# Side-chain swaps in a minibinder for ribosomal protein bS16

The starting design is a 91-residue helical minibinder modelled against bS16, a protein of the bacterial small ribosomal subunit.

Target: MATTIRLTRTGAKKQPSYRVVVADSRYPRDGRHIEIIGYYNPTREPVELKINEEKALKWLRQGAQPSDTVKYLLTKAGVMEKFKASAGK

Starting design: GYYSSELELEDLKDMAIDYLEENGIDENDERYKNVLENKGPLSLLALYMPEKEREEMIRFFYDEYVKYAKKNGKPVVSYEEYKERRLSRFR

Predicted structure:
């Protein structure tokens, strides 16, 4: 199964934010996502970033490919470090 | 069909346009057209970020670029040149 992890916009026009979602990379025709694994609001100081670590690791271990933006966010949240540790022996 | 990265790009452009419009910039301005036509996902996300986070994100991707270039035997540019290339599309 070809899956990706990407940002999708949510919130009102004056209250924008993103959800971090897992989606099928081959047929994202409807913009459907499989699962929400986090939230990111870059307009806050400090920025709001909340990642469900257990879900994120599950999908990464199954081969889900994060977009460049999500790769940055998962690294900032410490998830990529944990993923590398569990993959690296 | 559509790739998931294209859907993310559409949402990032949507948010960047809202930011420009809140600052009085409309479709007649080159910055508006530049967002629609030329900006990649990282540049669009950076538009909203506090400066500190923007620097952290650019540094992260510069480090990834350096790893790729070294693995493939390619020369690397300085961080400052890399950052300028990433930011120039806002102006």
């Amino acid at each position: 199964m070809a899956t990706t992890i990407r940002l999708t916009r949510t919130g009102a026009k004056k209250q924008p934010s993103y959800r971090v979602v897992v989606a099928d990379s081959r047929y994202p025709r409807d913009g459907r996502h499989i699962e929400i694994i986090g939230y990111y609001n870059p307009t806050r100081e400090p920025v709001e970033l909340k990642i469900n670590e257990e879900k994120a690791l599950k999908w990464l271990r199954q081969g889900a490919q994060p977009s460049d933006t999500v790769k940055y966010l998962l690294t900032k949240a410490g998830v990529m470090e944990k993923f590398k540790a569990s993959a690296g022996k | 069909g559509y790739y998931s990265s294209e859907l993310e790009l559409e949402d990032l452009k949507d948010m960047a346009i809202d930011y420009l419009e809140e600052n009085g910039i409309d479709e007649n301005d080159e910055r508006y057209k530049n967002v629609l036509e030329n900006k990649g996902p990282l540049s669009l996300l950076a538009l909203y970020m506090p400066e500190k986070e923007r620097e952290e994100m650019i540094r992260f991707f510069y480090d990834e670029y350096v790893k790729y270039a070294k693995k493939n035997g390619k020369p690397v540019v300085s961080y400052e040149e890399y950052k300028e290339r990433r930011l120039s599309r806002f102006r």

The binder's helix 1 lies along the target strand carrying R6, L7 and R9. Helix 3 sits against target Y18, Y40 and T69, and helix 4 meets the target helix around Y72.

All structures and outcomes here are computed, not measured, with each effect drawn from a comparison of predicted interfaces. Each round makes two swaps in the running best, and they carry forward only if they improve on it.

## S4Q/E8L

Should S4Q/E8L be avoided? Yes, predicted binding drops. In helix 1, S4 hydrogen-bonds to target T4 and R6, and E8 to target S67, T69 and the L7 backbone. Glutamine finds no lasting partner, leucine makes only a backbone hydrogen bond to target D68, and the binder shifts position.

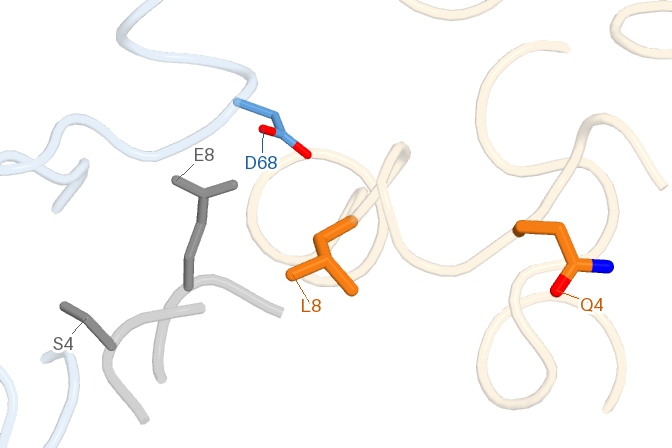
S4Q/E8L and target D68, with the old binder laid onto the new pose, old side chains gray, new ones orange and target residues blue. Only one of the repeated predictions is pictured each time, with dashes for its possible hydrogen bonds; the text counts only contacts that most of the models share.

## L12N/P50W

With L12N/P50W, would the binder hold on more firmly? No, far less firmly in the prediction, which finds no reliable placement. Binder L12 normally rests on target Y18, and loop residue P50 on target E45 and V47. Polar asparagine or bulky tryptophan could spoil that fit.

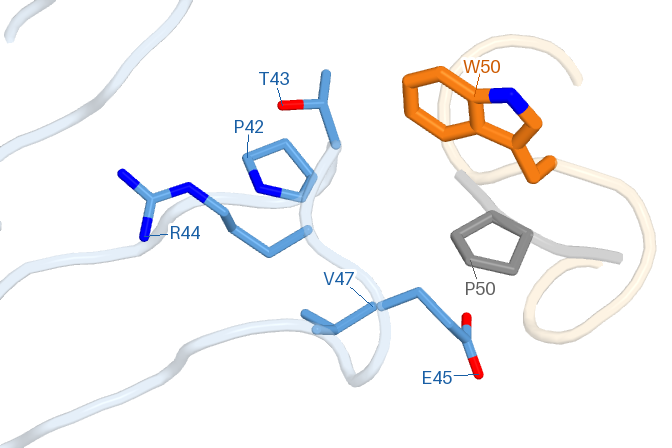
P50W beside target P42, E45 and V47.

## Y48M/E56F

Does Y48M/E56F do anything to binding? Yes, it weakens predicted binding. In helix 3, methionine keeps the tyrosine's contact with target P42 but loses P16 and T43. In helix 4, phenylalanine trades a salt bridge to target K76 for packing against Y72.

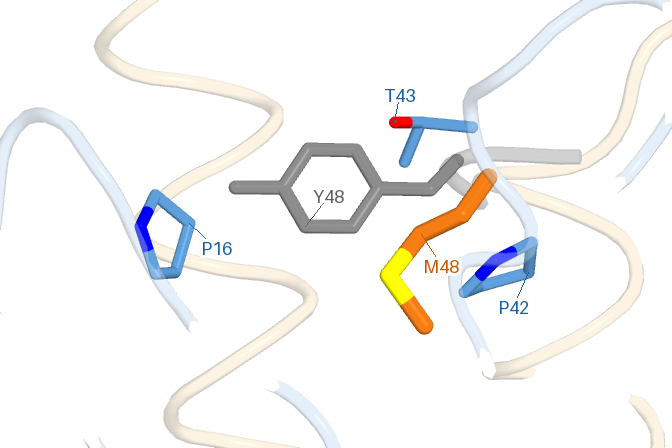
Y48M beside target P16, P42 and T43.

## P41H/E56I

Does P41H/E56I raise binding? It doesn't; predicted binding falls sharply, and the pose becomes uncertain. Binder P41 only grazes target T69, though it may help shape helix 3. Isoleucine at 56 has no charge to pair with target K76.

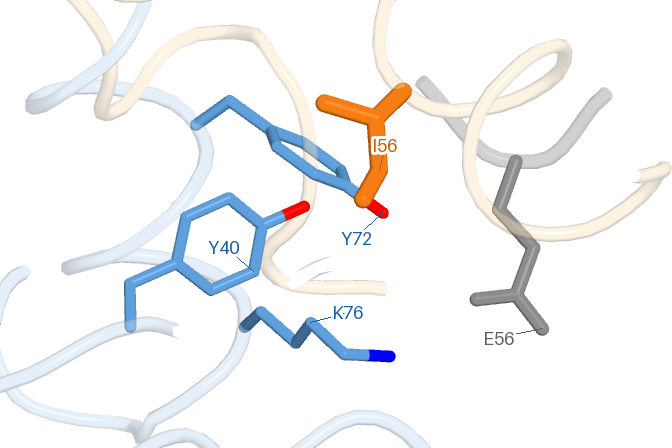
E56I laid onto the earlier pose, near target Y40, Y72 and K76.

## D11S/Y48Q

Up, down or flat: binding after D11S/Y48Q? Up, by prediction, and this becomes the running best. In helix 1, serine keeps the hydrogen bond to the target's R9 backbone and rests against T8 instead of bonding to it. Glutamine gives up target P16 and T43, keeps P42 and gains a hydrogen bond to Y18. That bond may help, but neither swap is tested alone.

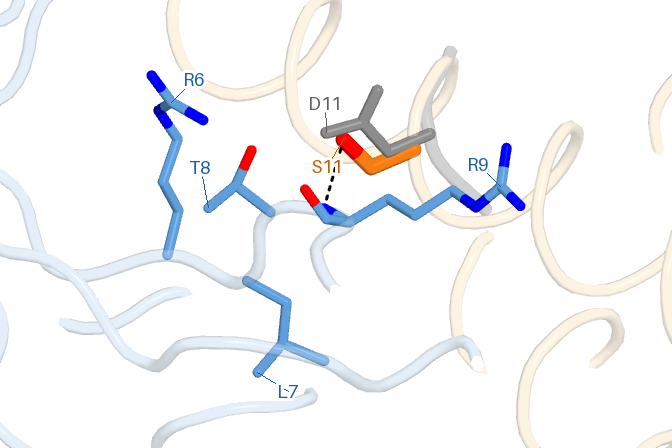
D11S beside target R6, L7, T8 and R9.

## E8I/F60V

What does E8I/F60V do to affinity? It greatly reduces predicted affinity, leaving no trustworthy pose. Isoleucine cannot supply glutamate's hydrogen bonds to target S67 and T69. In helix 4, valine offers less surface than phenylalanine to cover target Y72 and T75.

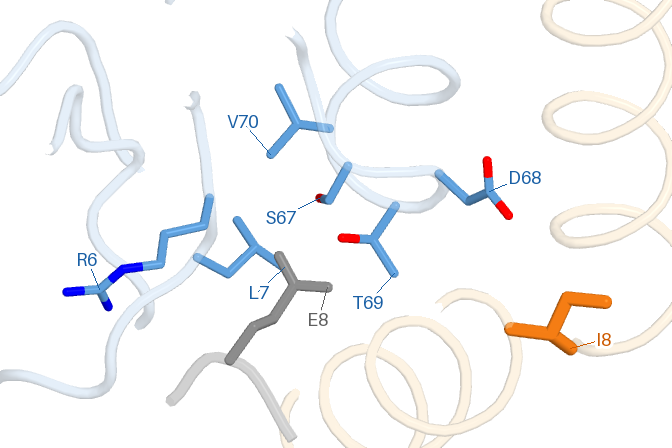
E8I laid onto the earlier pose, near target L7, S67 and T69.

## Y3T/K52E

Should Y3T/K52E be avoided? Not necessarily; it is predicted to be neutral, so the running best stays. Threonine only brushes target P28, where the larger tyrosine packs. Binder position 52 has no regular target partner with either charge, which may explain its tolerance.

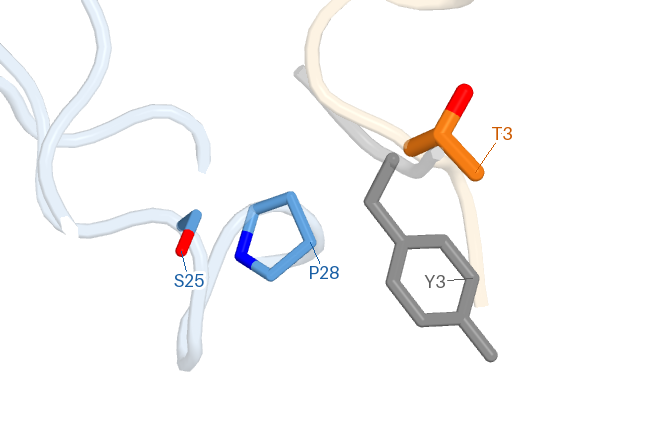
Y3T beside target S25 and P28.

## L12A/E56Q

Would L12A/E56Q give a firmer hold? No, the modelled hold is much weaker, with no settled placement. Alanine removes most of the side chain that meets target Y18. Glutamine keeps glutamate's size but lacks the charge for the salt bridge to target K76.

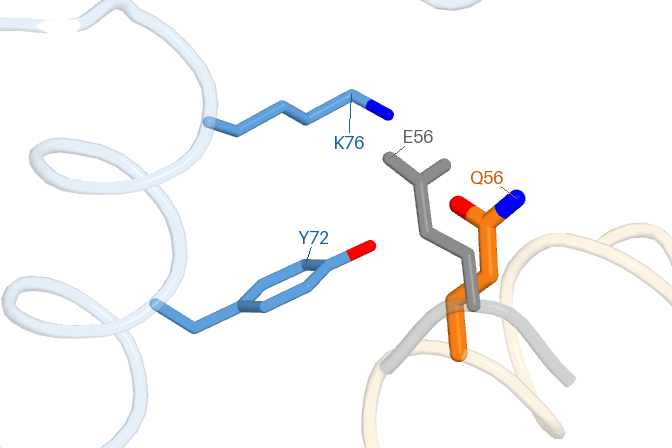
E56Q beside target Y72 and K76.

## Y19L/L45K

Does Y19L/L45K affect binding at all? Yes, predicted binding weakens severely, and no dependable pose emerges. Binder Y19 leans on target T43, while L45 in helix 3 nestles among target Y18, Y40 and T69. Burying lysine's charge there is probably costly.

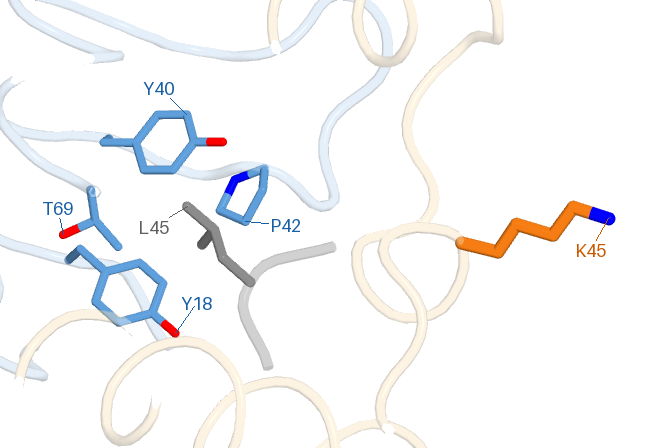
L45K laid onto the earlier pose, among target Y18, Y40, P42 and T69.

## L12M/E64Y

Does L12M/E64Y improve binding? It doesn't; predicted binding is far lower and the placement unclear. Methionine is hydrophobic like the leucine touching target Y18, and binder E64 hardly reaches target K71. These contacts don't explain so large a loss.

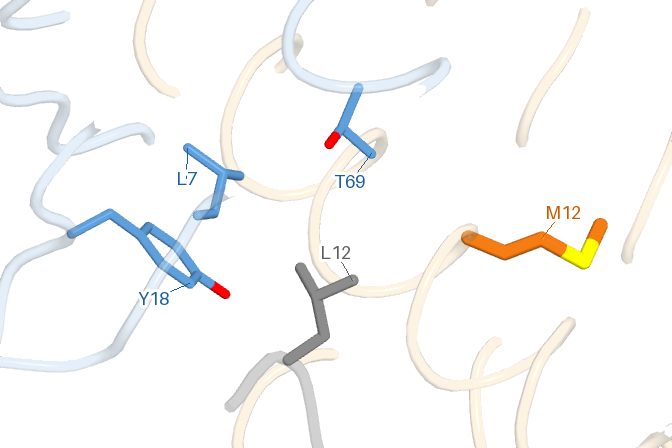
L12M laid onto the earlier pose, near target L7, Y18 and T69.

## M15E/F60D

Is binding up, down or flat after M15E/F60D? Far down in the prediction, with no convincing pose. M15 in helix 1 spans target R9, P16, S17 and Y18, while binder F60 covers target Y72 and T75. Carboxylates probably suit these packed sites poorly because they must shed water to enter.

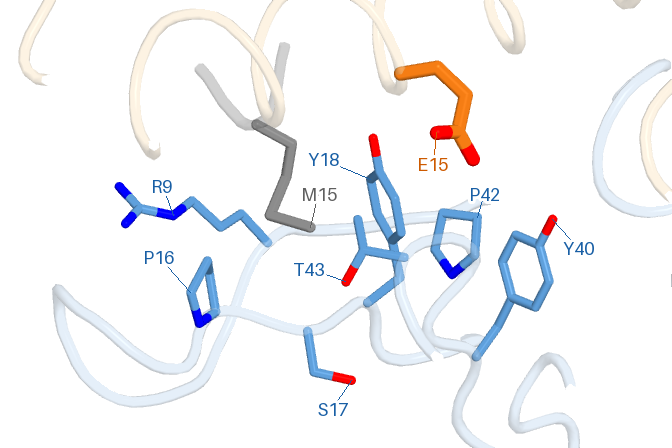
M15E laid onto the earlier pose, near target R9, P16, S17 and Y18.

## Q48I/F60I

What happens to affinity with Q48I/F60I? It is predicted to fall. Binder I48 touches target P42 and T43 but loses glutamine's hydrogen bond to Y18. Binder I60 still meets target Y72 and T75 and adds K76, so the missing bond is a plausible cause, though the lost aromatic ring may also matter.

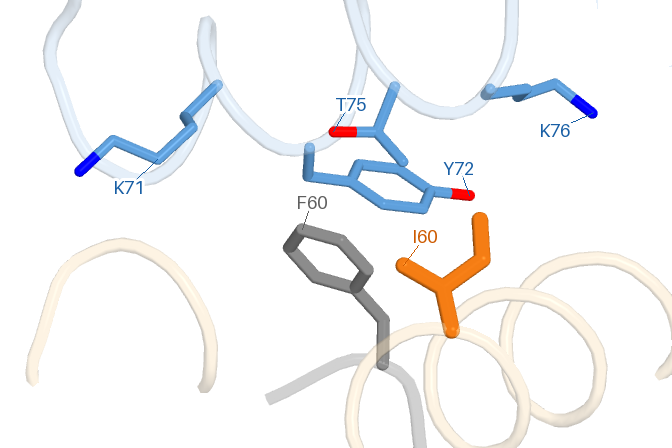
F60I beside target K71, Y72, T75 and K76.

## S4L/M57R

Is S4L/M57R a pair to avoid? Yes, predicted binding drops steeply, and the binder's position is left in doubt. Leucine cannot make serine's hydrogen bond to target T4. In helix 4, arginine replaces a methionine lying against target Y72, bringing positive charge toward a target helix that already carries K71 and K76.

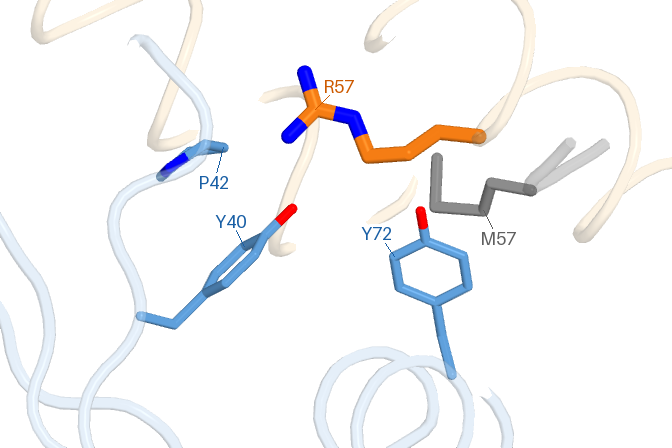
M57R beside target Y40, P42 and Y72.

## E8D/F61M

Would the binder grip more firmly with E8D/F61M? No, the predicted grip is far weaker, without a clear pose. Aspartate keeps the charge but may be too short to reach target S67, T69 and the L7 backbone together. Methionine removes the ring resting on target D68 and Y72.

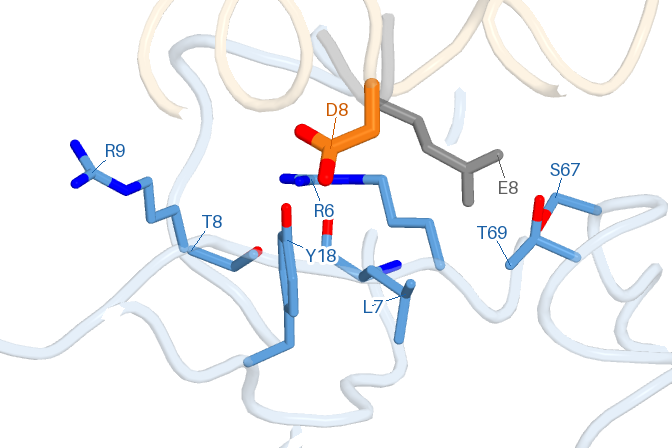
E8D beside target R6, L7, S67 and T69.

## E10Y/P50Y

Does E10Y/P50Y make any difference? Yes, it greatly weakens predicted binding, and no placement is reliable. Tyrosine cannot keep binder E10's salt bridge to target R29. At 50, a large ring again replaces the loop proline next to target V47, possibly crowding the site or loosening the turn.

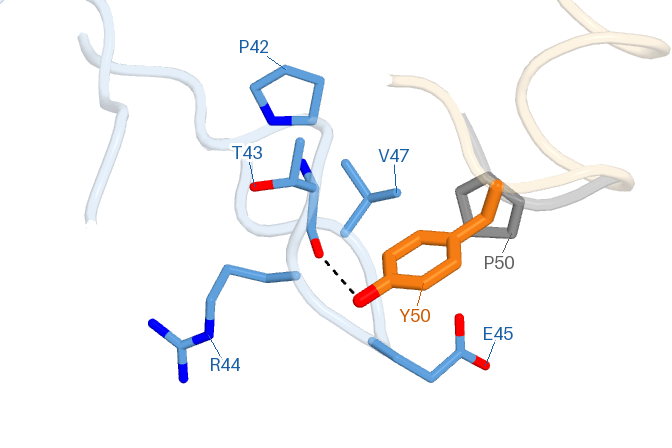
P50Y beside target P42, E45 and V47.

## D18E/K52E

Does D18E/K52E raise binding? It doesn't; predicted binding is flat, and the running best stands. The longer acid in helix 1 keeps the salt bridge to target R9 and adds a contact with P16. Binder position 52 still has no consistent partner.

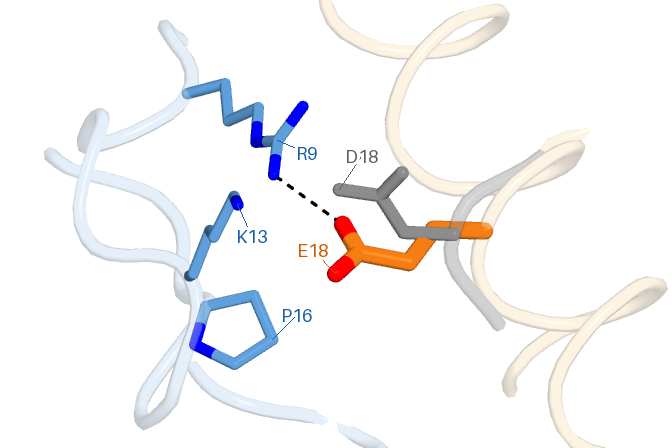
D18E beside target R9, K13 and P16.

## S4I/P41G

Up, down or flat with S4I/P41G? Predicted binding goes down. Isoleucine loses the hydrogen bond to target T4 and only skims S67. Glycine, like proline, scarcely meets target T69. Elsewhere, binder L45 and Q48 stop packing against target Y18, suggesting a wider disturbance.

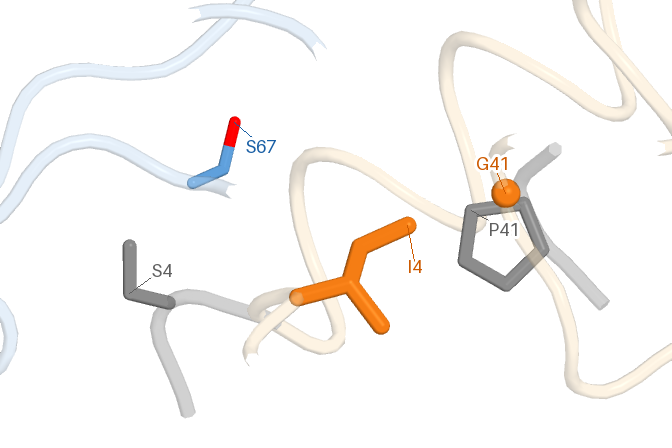
S4I/P41G and target S67, with the old binder laid onto the new pose.

## S4D/M57F

What does S4D/M57F do to affinity? It raises predicted affinity, giving a new running best. Aspartate keeps the hydrogen bond to target T4 and adds packing against S25. Phenylalanine takes over methionine's contact with target Y72, perhaps fitting better ring against ring. Either swap, or both, could be responsible.

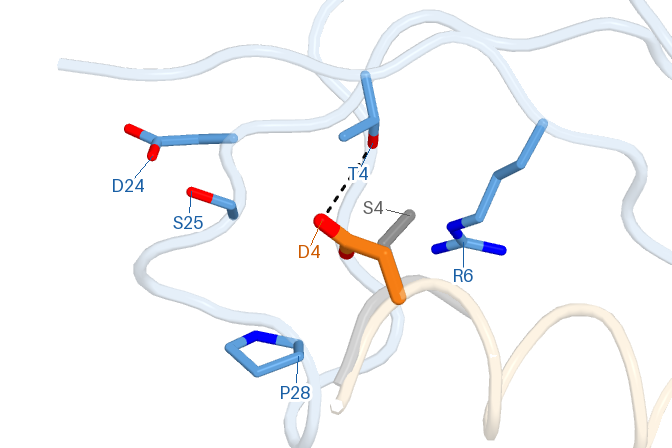
S4D beside target T4, R6 and S25.

## S11N/E53V

Should S11N/E53V be avoided? Yes, predicted binding drops heavily, and the pose is unresolved. Asparagine may be too large where serine fits against target T8 and R9. In helix 4, valine cannot keep glutamate's hydrogen bond to target Y40.

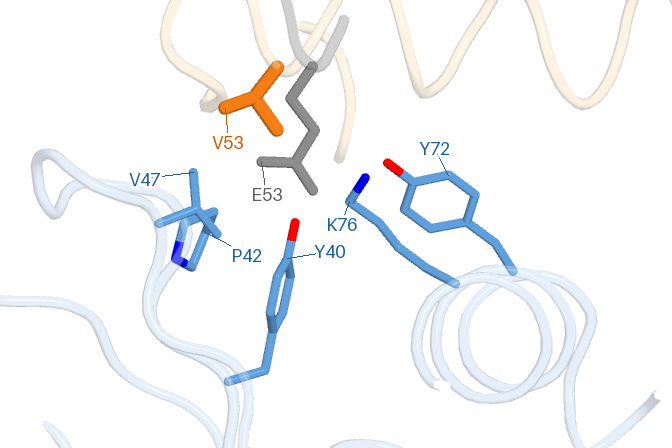
E53V beside target Y40, V47 and Y72.

## The design with S4D/D11S/Y48Q/M57F

The best design carries these four swaps. It is predicted to bind far better than the start, and its interface is modelled with confidence.

Final design: GYYDSELELESLKDMAIDYLEENGIDENDERYKNVLENKGPLSLLALQMPEKEREEFIRFFYDEYVKYAKKNGKPVVSYEEYKERRLSRFR

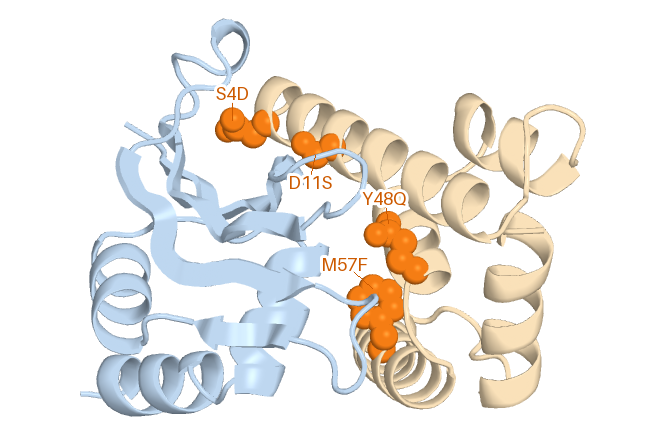
The final complex, with the target pale blue, the binder pale orange and the S4D/D11S/Y48Q/M57F side chains as orange spheres.

Because the swaps come in pairs, preferences at single positions are inferences. Along helix 1, the predictions favor hydrogen-bonding side chains of a particular length: aspartate or serine at 4 for target T4, glutamate at 8 for target S67, T69 and the L7 backbone, and a small serine at 11 for the target's R9 backbone.

Around target Y18, they favor the binder's hydrophobic L12, M15 and L45, with Q48 supplying a hydrogen bond. Around target Y72, they favor aromatic rings at binder positions 57, 60 and 61. Binder acids complete the fit, with D18 meeting target R9, E53 meeting target Y40 and E56 meeting target K76.

Binder positions 3 and 52 appear tolerant, and either acid serves at 18. The predictions argue against hydrophobic replacements at 4 and 8, charges at 15, 45, 57 and 60, large rings in place of P50, and losing the charge at 56. Even conservative swaps at binder E8 and L12 call for caution.